User: A cysteine flanked by glycine and proline stands out in the loops of this site on a MIP18 family-like domain-containing protein.

The target sequence is: MVTEEKIRAALKECYDPEIPVNIVDLGLIYDIRIDGDNVEVDMTLTAPGCPMHVPMSEDARQKIEAIDGVKSAKVNVVWDPPWSPERLSSDAKKALGFGA

The starting antibody Fv is: VH: QVQLVQSGAEVKKPGASVKVSCKASGYTSNLPVINWMRQAPGQGLEWMGWIFDGMNKTTYADKFQGRVTFTLDTSISTAYMELSRLRSDDTAVYYCARYHIFIGALLYWGQGTLVTVSS VL: DVVMTQSPLSLPVTLGQPASISCRSSQSHLETNEPASLHWYLQKPGQSPQLLIYLISNRLSGVPDRFSGSGSGTDFTLKISRVEAEDVGVYYCMQGLQGLFTFGQGTKLEIK

In silico complex, binder last:
Amino acid sequence: MVTEEKIRAALKECYDPEIPVNIVDLGLIYDIRIDGDNVEVDMTLTAPGCPMHVPMSEDARQKIEAIDGVKSAKVNVVWDPPWSPERLSSDAKKALGFGA
Amino acid sequence: QVQLVQSGAEVKKPGASVKVSCKASGYTSNLPVINWMRQAPGQGLEWMGWIFDGMNKTTYADKFQGRVTFTLDTSISTAYMELSRLRSDDTAVYYCARYHIFIGALLYWGQGTLVTVSS
Amino acid sequence: DVVMTQSPLSLPVTLGQPASISCRSSQSHLETNEPASLHWYLQKPGQSPQLLIYLISNRLSGVPDRFSGSGSGTDFTLKISRVEAEDVGVYYCMQGLQGLFTFGQGTKLEIK
């Protein structure tokens, strides 16, 4: 069965190429929608103007499509609401120095 | 601390090529997104393009398309910029800089490499 | 092709007085609903550029609070509330838009 837990686990295998923190712990995943075997995800980026937005969203899409039972995945890059450091997990905040 | 250390000054003749290196050191030694800029004497900064990690994805500013090549050697944490068919107006200080995903800007800069093109 | 236009290009200022630098983009980020990626750098004499303000108004850690940034659309401003001798150099705005970066021409700040 395709579940949100399985999708988040797959997305935790997606890392920022510059910083070794996965995109879930970075707080980039805004919404996960499951319709049978079809998955749609809204994700954001930490900053606009990013040259990496296509490679990162494509990596996420491919990892979701690799889940047993998923027939299609779509990853939308969204900007509203803007990302902020408060979206980092507690462990990610400590690791990146945002609580200092 | 993060440092980008560039190769030394170069003097070239018109028509030659130059290859400038940019080595990362410090606690973050990978080179996921490196940008190249130049600054002619007494002039402003000019963006030349960027290269993304070992996937060899590049974007070149239109002005340099066809003359510039960016490469990475991740085994030694070093980025390279090669500019061919040099002209006297390519005389400039060339900078590498690292994009920072949280800031969305070029945070860490190399010290610059002076390339002089003269006949 | 985005063009960033700075004003003024030369800015002589008396110590302790305010300074204001304008940066105008030929293309508004609002047309694509992308948030602004507009940054300010200072290049002190003989040095590499250093980041001061990122994403319009955020001061980088260690940048004095006399520096502030504002703006939206096509018009952006860097302000220095009280200019100090260490502020001398050339100020650049830079816009990131759709993976491309564009610098303004630079504003040379001098103490008169």

Where does the antibody sit?

Reply: Every structure here is computed and every binding outcome is inferred from those models, with nothing measured. Numbering runs sequentially along the heavy chain (HC) and light chain (LC).

That cysteine, target Cys50, lies against HC Tyr99. HC Ile101 and Phe102 meet target Ile19, while LC Glu34, Pro35, Ser37 and Leu55 gather around target Pro48.

User: Any binding penalty from LC P35V?

Reply: Yes, a penalty is predicted. LC Pro35, in CDR-L1, rests against target Pro48 and Trp79. With valine, the complex cannot be modelled reliably, so the new contacts are unknown. Proline's ring restricts the backbone and may hold this loop in shape.

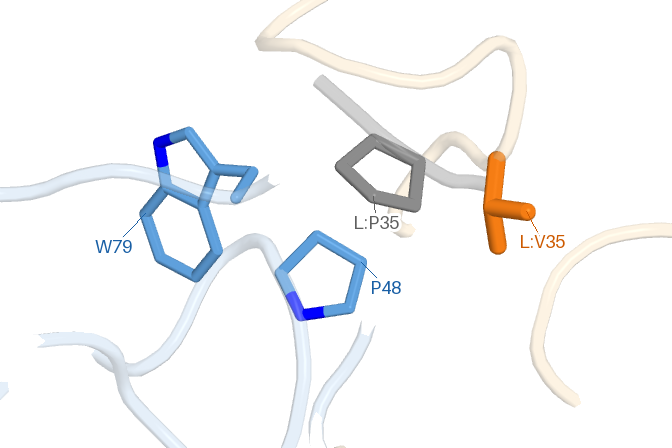
LC P35V beside target Pro48 and Trp79, with the old side chain gray, the new one orange and target residues blue. The close-ups each come from a single predicted structure, whose polar contacts are dashed; some don't hold up in repeat predictions, and the text doesn't count them.

User: Is the LC L55W variant worth synthesizing if my goal is tighter binding?

Reply: No, it is predicted to bind worse. LC Leu55, in CDR-L2, touches target Pro48. The tryptophan variant has no trustworthy placement, so crowding by the larger ring is only a possible explanation.

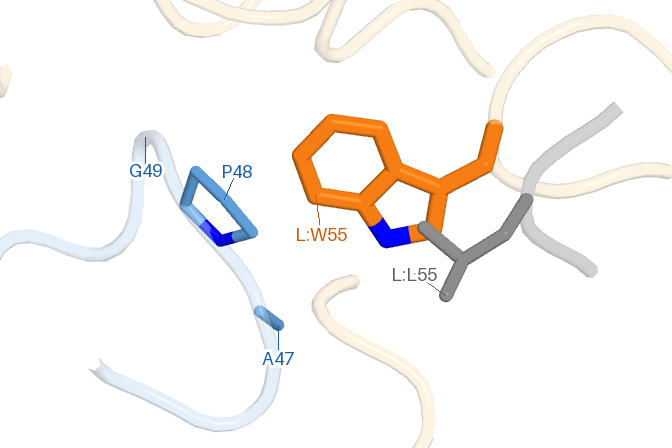
LC L55W near target Ala47, Pro48 and Gly49.

User: What happens to binding when the antibody carries HC M55Y?

Reply: Predicted binding improves, making this the best design so far. HC Met55, in CDR-H2, has no consistent target contact, whereas tyrosine reaches target Met52, Pro55, Met56 and Asp59. Its broad ring probably adds useful packing on this helix, outweighing the contact HC Phe102 loses with target Leu26.

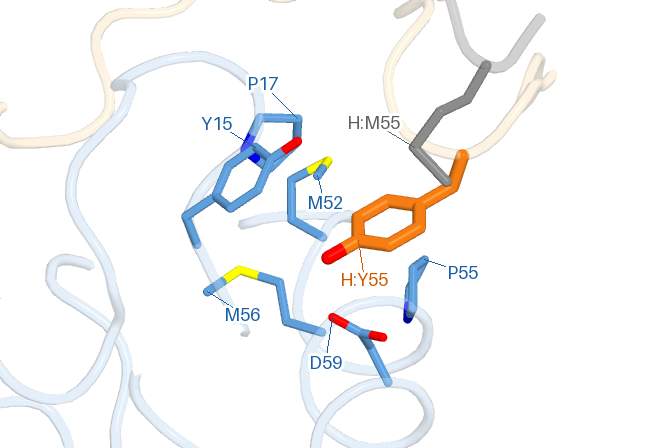
HC M55Y, with the old binder laid onto the new pose, near target Met52, Pro55, Met56 and Asp59.

User: Would swapping that design for one with HC F52I and HC I101M improve our hit?

Reply: Yes, an improvement is predicted, and both substitutions carry forward. In CDR-H2, HC Ile52 keeps phenylalanine's contacts with target Pro17 and Met52 and adds target Pro51. In CDR-H3, HC Met101 still meets target Asp16, Glu18 and Ile19, and now packs against target Thr46 while retaining the backbone hydrogen bond to it.

Elsewhere, HC Val33 and LC Phe101 reach target Pro51, HC Asn30 bonds to the target Glu18 backbone, and HC Tyr55 loses target Met56. The surfaces may fit more closely, but neither substitution can be credited alone.

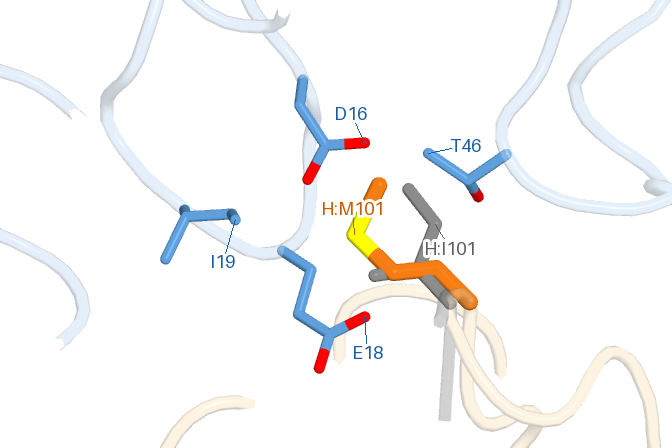
HC I101M among target Asp16, Glu18, Ile19 and Thr46.

User: How should the variant with HC I52Y and LC L97Y rank against the best design so far?

Reply: Below it in predicted binding. HC Tyr52 keeps target Pro17 and Met52 but loses target Pro51. LC Tyr97, in CDR-L3, only grazes target Gly49, as leucine does. HC Pro32 loses target Pro17, HC Met101 loses target Glu18, and HC Tyr55 loses a hydrogen bond to the target Tyr15 backbone. A ring at HC 52 may displace its neighbours, though either substitution could be responsible.

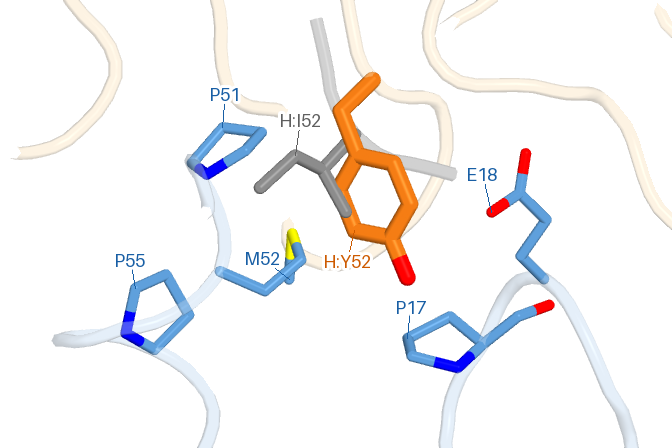
HC I52Y near target Pro17, Pro51 and Met52.

User: Does HC M101K carry a binding penalty?

Reply: None is predicted, and no bonus either, so methionine stays. Lysine keeps the same packing partners, adding a salt bridge to target Asp16 and a backbone hydrogen bond to target Glu18. HC Tyr55 regains target Met56, but HC Ile52 loses target Pro17 and LC Ser37 loses its hydrogen bond to the target Pro48 backbone. These losses, or the cost of stripping water from a charge, may cancel the gains.

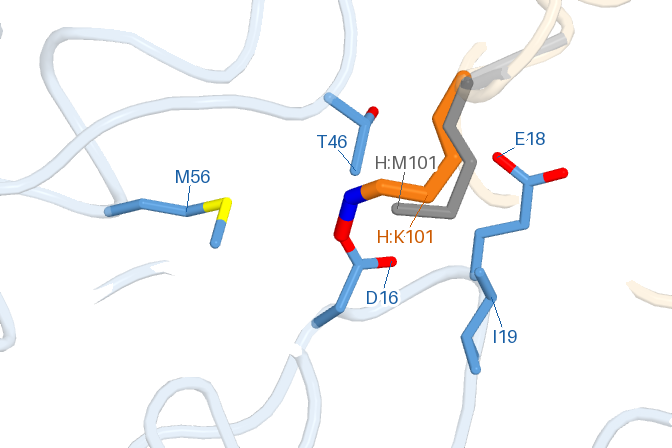
HC M101K beside target Asp16, Glu18, Ile19 and Thr46.

User: Is HC I52F with HC M101H worth making for tighter binding?

Reply: No, weaker binding is expected. Phenylalanine gives up target Pro51. Histidine hydrogen-bonds to target Asp16 and keeps the backbone bond to target Thr46, but stops packing against either. LC Phe101 also loses target Pro51, and HC Asn30 and Tyr55 lose their bonds to the target backbone. Rigid rings may fit less well here, although their separate effects are unresolved.

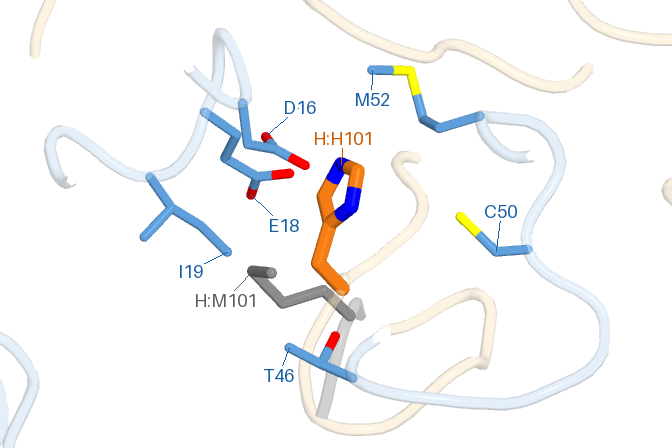
HC M101H near target Asp16, Glu18, Ile19 and Thr46.

User: What does HC I52M do to binding?

Reply: Predicted binding stays level, and isoleucine is retained. Methionine keeps target Pro51 and Met52 while trading target Pro17 for Pro55. One nonpolar contact apparently compensates for the other.

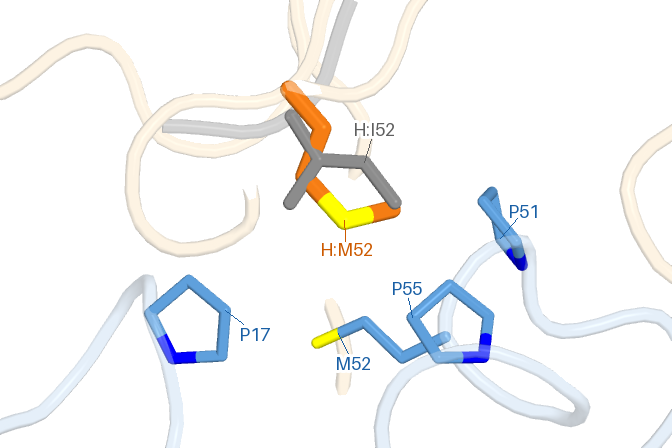
HC I52M among target Pro17, Pro51, Met52 and Pro55.

User: Would switching to the LC P35I variant improve our hit?

Reply: No, a large setback is predicted. Isoleucine loses proline's packing against target Pro48 and Trp79 and finds no lasting replacement. The LC Ser37 bond to target Pro48 and the HC Ile52 contact with target Pro17 also go, though HC Tyr55 gains target Met56. Being hydrophobic seems insufficient at this position.

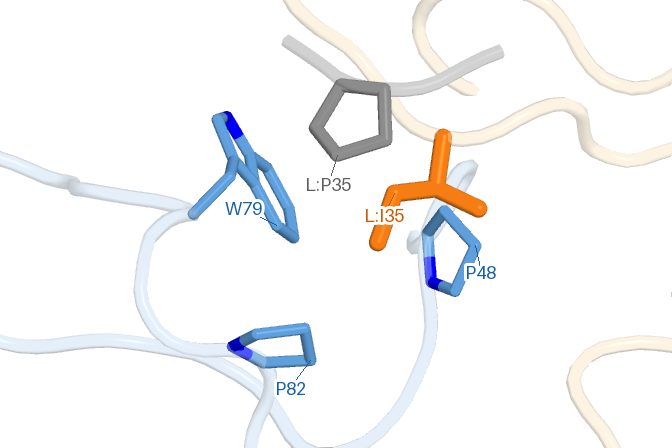
LC P35I near target Pro48, Trp79 and Pro82.

User: Where does LC P35L rank against the best design so far?

Reply: Far below it in predicted binding. The model gives no dependable arrangement, so what replaces proline's contacts with target Pro48 and Trp79 is unknown. Valine, isoleucine and leucine all fall short, suggesting that proline's shape or backbone constraint matters.

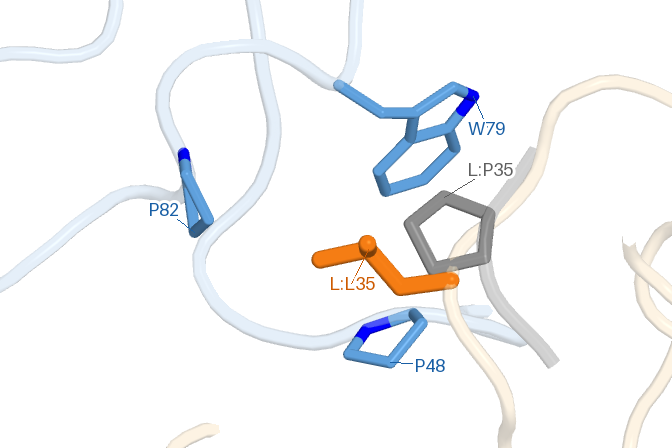
LC P35L alongside target Pro48, Trp79 and Pro82.

User: Any binding penalty from HC P32G?

Reply: None; the prediction is a bonus, and glycine joins the best design so far. HC Pro32, in CDR-H1, presses against target Pro17 and Glu18, which glycine hardly reaches. HC Tyr55 gains a hydrogen bond to target Asp59, while HC Asn30 and LC Ser37 lose theirs to the target backbone. Contacts alone do not explain the gain, though a more flexible loop might let the antibody settle better.

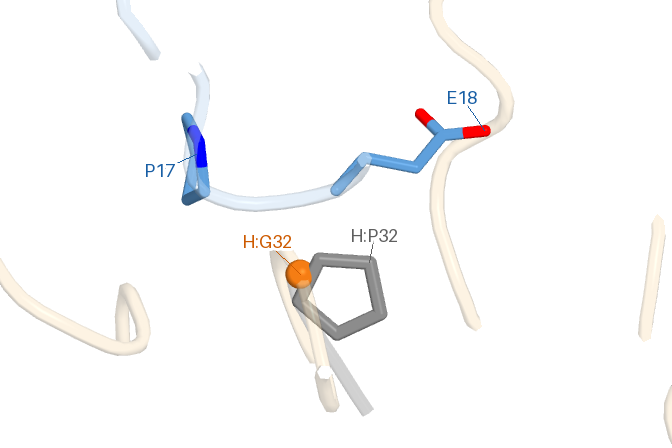
HC P32G beside target Pro17 and Glu18.

User: Should I synthesize HC V33L if I want tighter binding?

Reply: No, it is expected to bind worse. Both side chains touch target Pro51 from CDR-H1, and LC Ser37 even recovers its bond to target Pro48. The contacts leave the decline unexplained; leucine may simply fit the space less well.

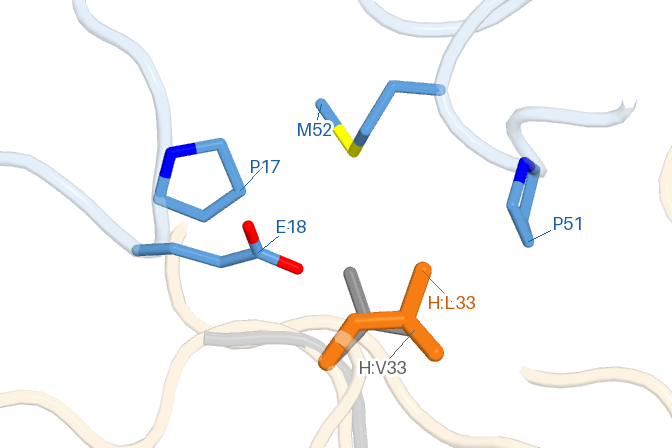
HC V33L near target Pro17, Glu18, Pro51 and Met52.

User: What happens with HC D53F and LC G96Q together?

Reply: Predicted binding deteriorates. The original residues only brush the target. HC Phe53, in CDR-H2, now lies against target Pro17, while LC Gln96, in CDR-L3, touches target Gly49 and hydrogen-bonds to its backbone. LC Ser37 also regains its bond to target Pro48. These added contacts do not account for the result, and either substitution might bring a hidden cost such as loop strain.

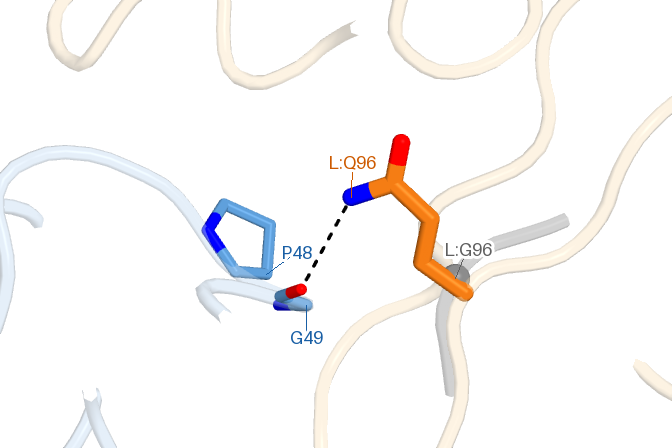
LC G96Q beside target Pro48 and Gly49.

User: Would adopting HC D53R with HC Y99D improve our hit?

Reply: No, it is a major predicted setback. HC Tyr99, in CDR-H3, covers target Cys50 and Pro51; aspartate abandons that packing and puts a negative charge near target Glu18. HC Arg53 gains a hydrogen bond to the target Pro17 backbone.

Despite some new contacts nearby, HC Tyr55 loses target Met52 and its bond to target Asp59, and HC Lys57 loses target Pro55. Lost ring packing and charge repulsion are plausible causes, but the pair does not isolate them.

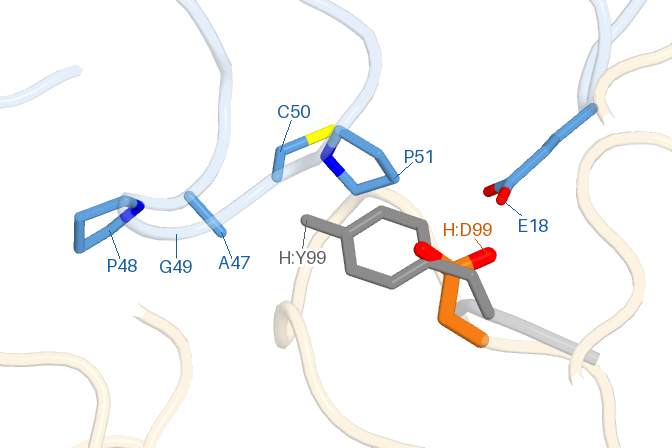
HC Y99D near target Glu18, Cys50 and Pro51.

User: How does HC Y99N with HC H100I rank against the best design so far?

Reply: Far below it, according to the prediction. Beforehand, HC Tyr99 packs against target Cys50 and Pro51, while HC His100 merely skims target Glu18. The variant cannot be placed with confidence. Removing the tyrosine ring may be the cause, but the neighbouring substitution could also disturb CDR-H3.

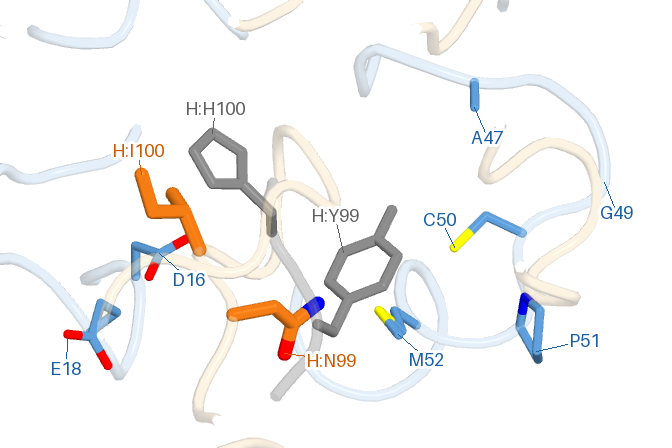
HC Y99N and HC H100I near target Glu18, Cys50 and Pro51.

User: Is there a binding cost to HC R98H?

Reply: Neither a cost nor a benefit is predicted, so arginine stays. At the base of CDR-H3, HC Arg98 hydrogen-bonds to the target Glu18 backbone. Histidine packs against that residue instead, while HC Met101 loses contact with it. The arginine bond appears replaceable.

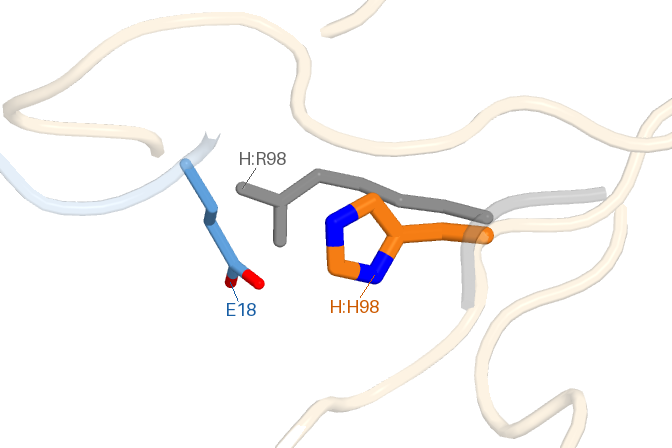
HC R98H beside target Glu18.

User: Is HC Y99K worth synthesizing for tighter binding?

Reply: No, it is predicted to bind far worse. Lysine still touches target Cys50 but loses target Pro51. HC Met101 loses target Glu18, although LC Ser37 regains its bond to target Pro48. This substitution isolates HC 99 and suggests that a slender, charged chain cannot replace a broad ring against this loop.

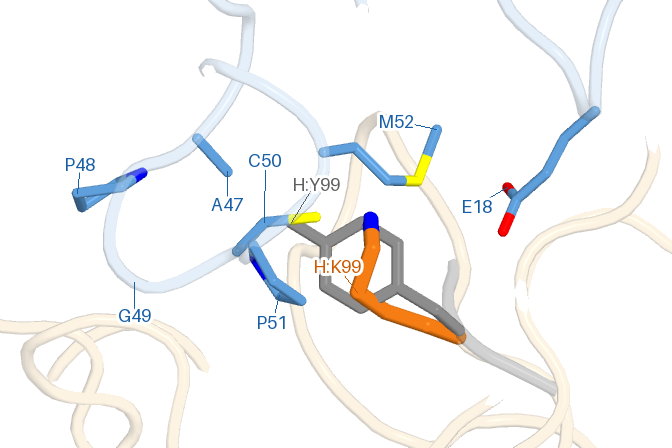
HC Y99K near target Glu18, Cys50 and Pro51.

User: Which design comes out best overall?

Reply: The one carrying HC P32G, F52I, M55Y and I101M, with LC unchanged. Its predicted binding is far better than the start's, and its modelled interface is moderately confident.

Its sequence is: VH: QVQLVQSGAEVKKPGASVKVSCKASGYTSNLGVINWMRQAPGQGLEWMGWIIDGYNKTTYADKFQGRVTFTLDTSISTAYMELSRLRSDDTAVYYCARYHMFIGALLYWGQGTLVTVSS VL: DVVMTQSPLSLPVTLGQPASISCRSSQSHLETNEPASLHWYLQKPGQSPQLLIYLISNRLSGVPDRFSGSGSGTDFTLKISRVEAEDVGVYYCMQGLQGLFTFGQGTKLEIK

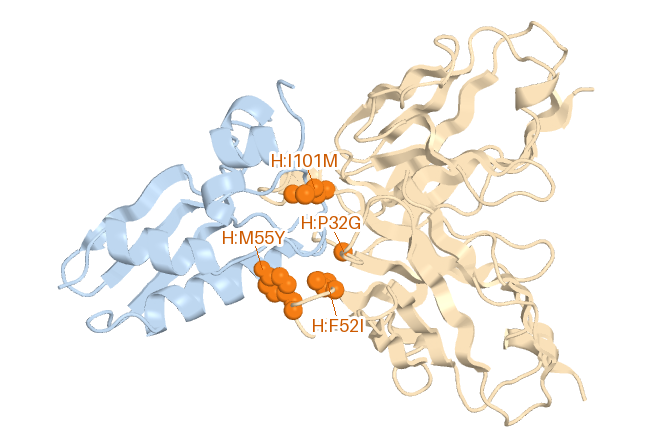
The whole final complex, with the target pale blue, the binder pale orange and side chains that differ from the start as orange spheres.

User: What does this target want from a binder?

Reply: The predictions favor well-fitted packing around its prolines. That means tyrosine at HC 99 over target Cys50 and Pro51, proline at LC 35 against target Pro48 and Trp79, and tyrosine at HC 55, which meets target Pro17, Met52 and Pro55 and hydrogen-bonds to target Tyr15 and Asp59.

They also favor glycine at HC 32, isoleucine or methionine at HC 52, and a long, flexible methionine or lysine at HC 101. Beside it, HC Phe102 contacts target Ile19, Thr46 and Trp83, though no variant tests it.

They argue against aliphatic replacements for LC Pro35, charged or small polar replacements for HC Tyr99, and extra bulk at HC 33 or LC 55. Aromatic rings at HC 52 also look unfavorable, although that evidence comes only from paired substitutions.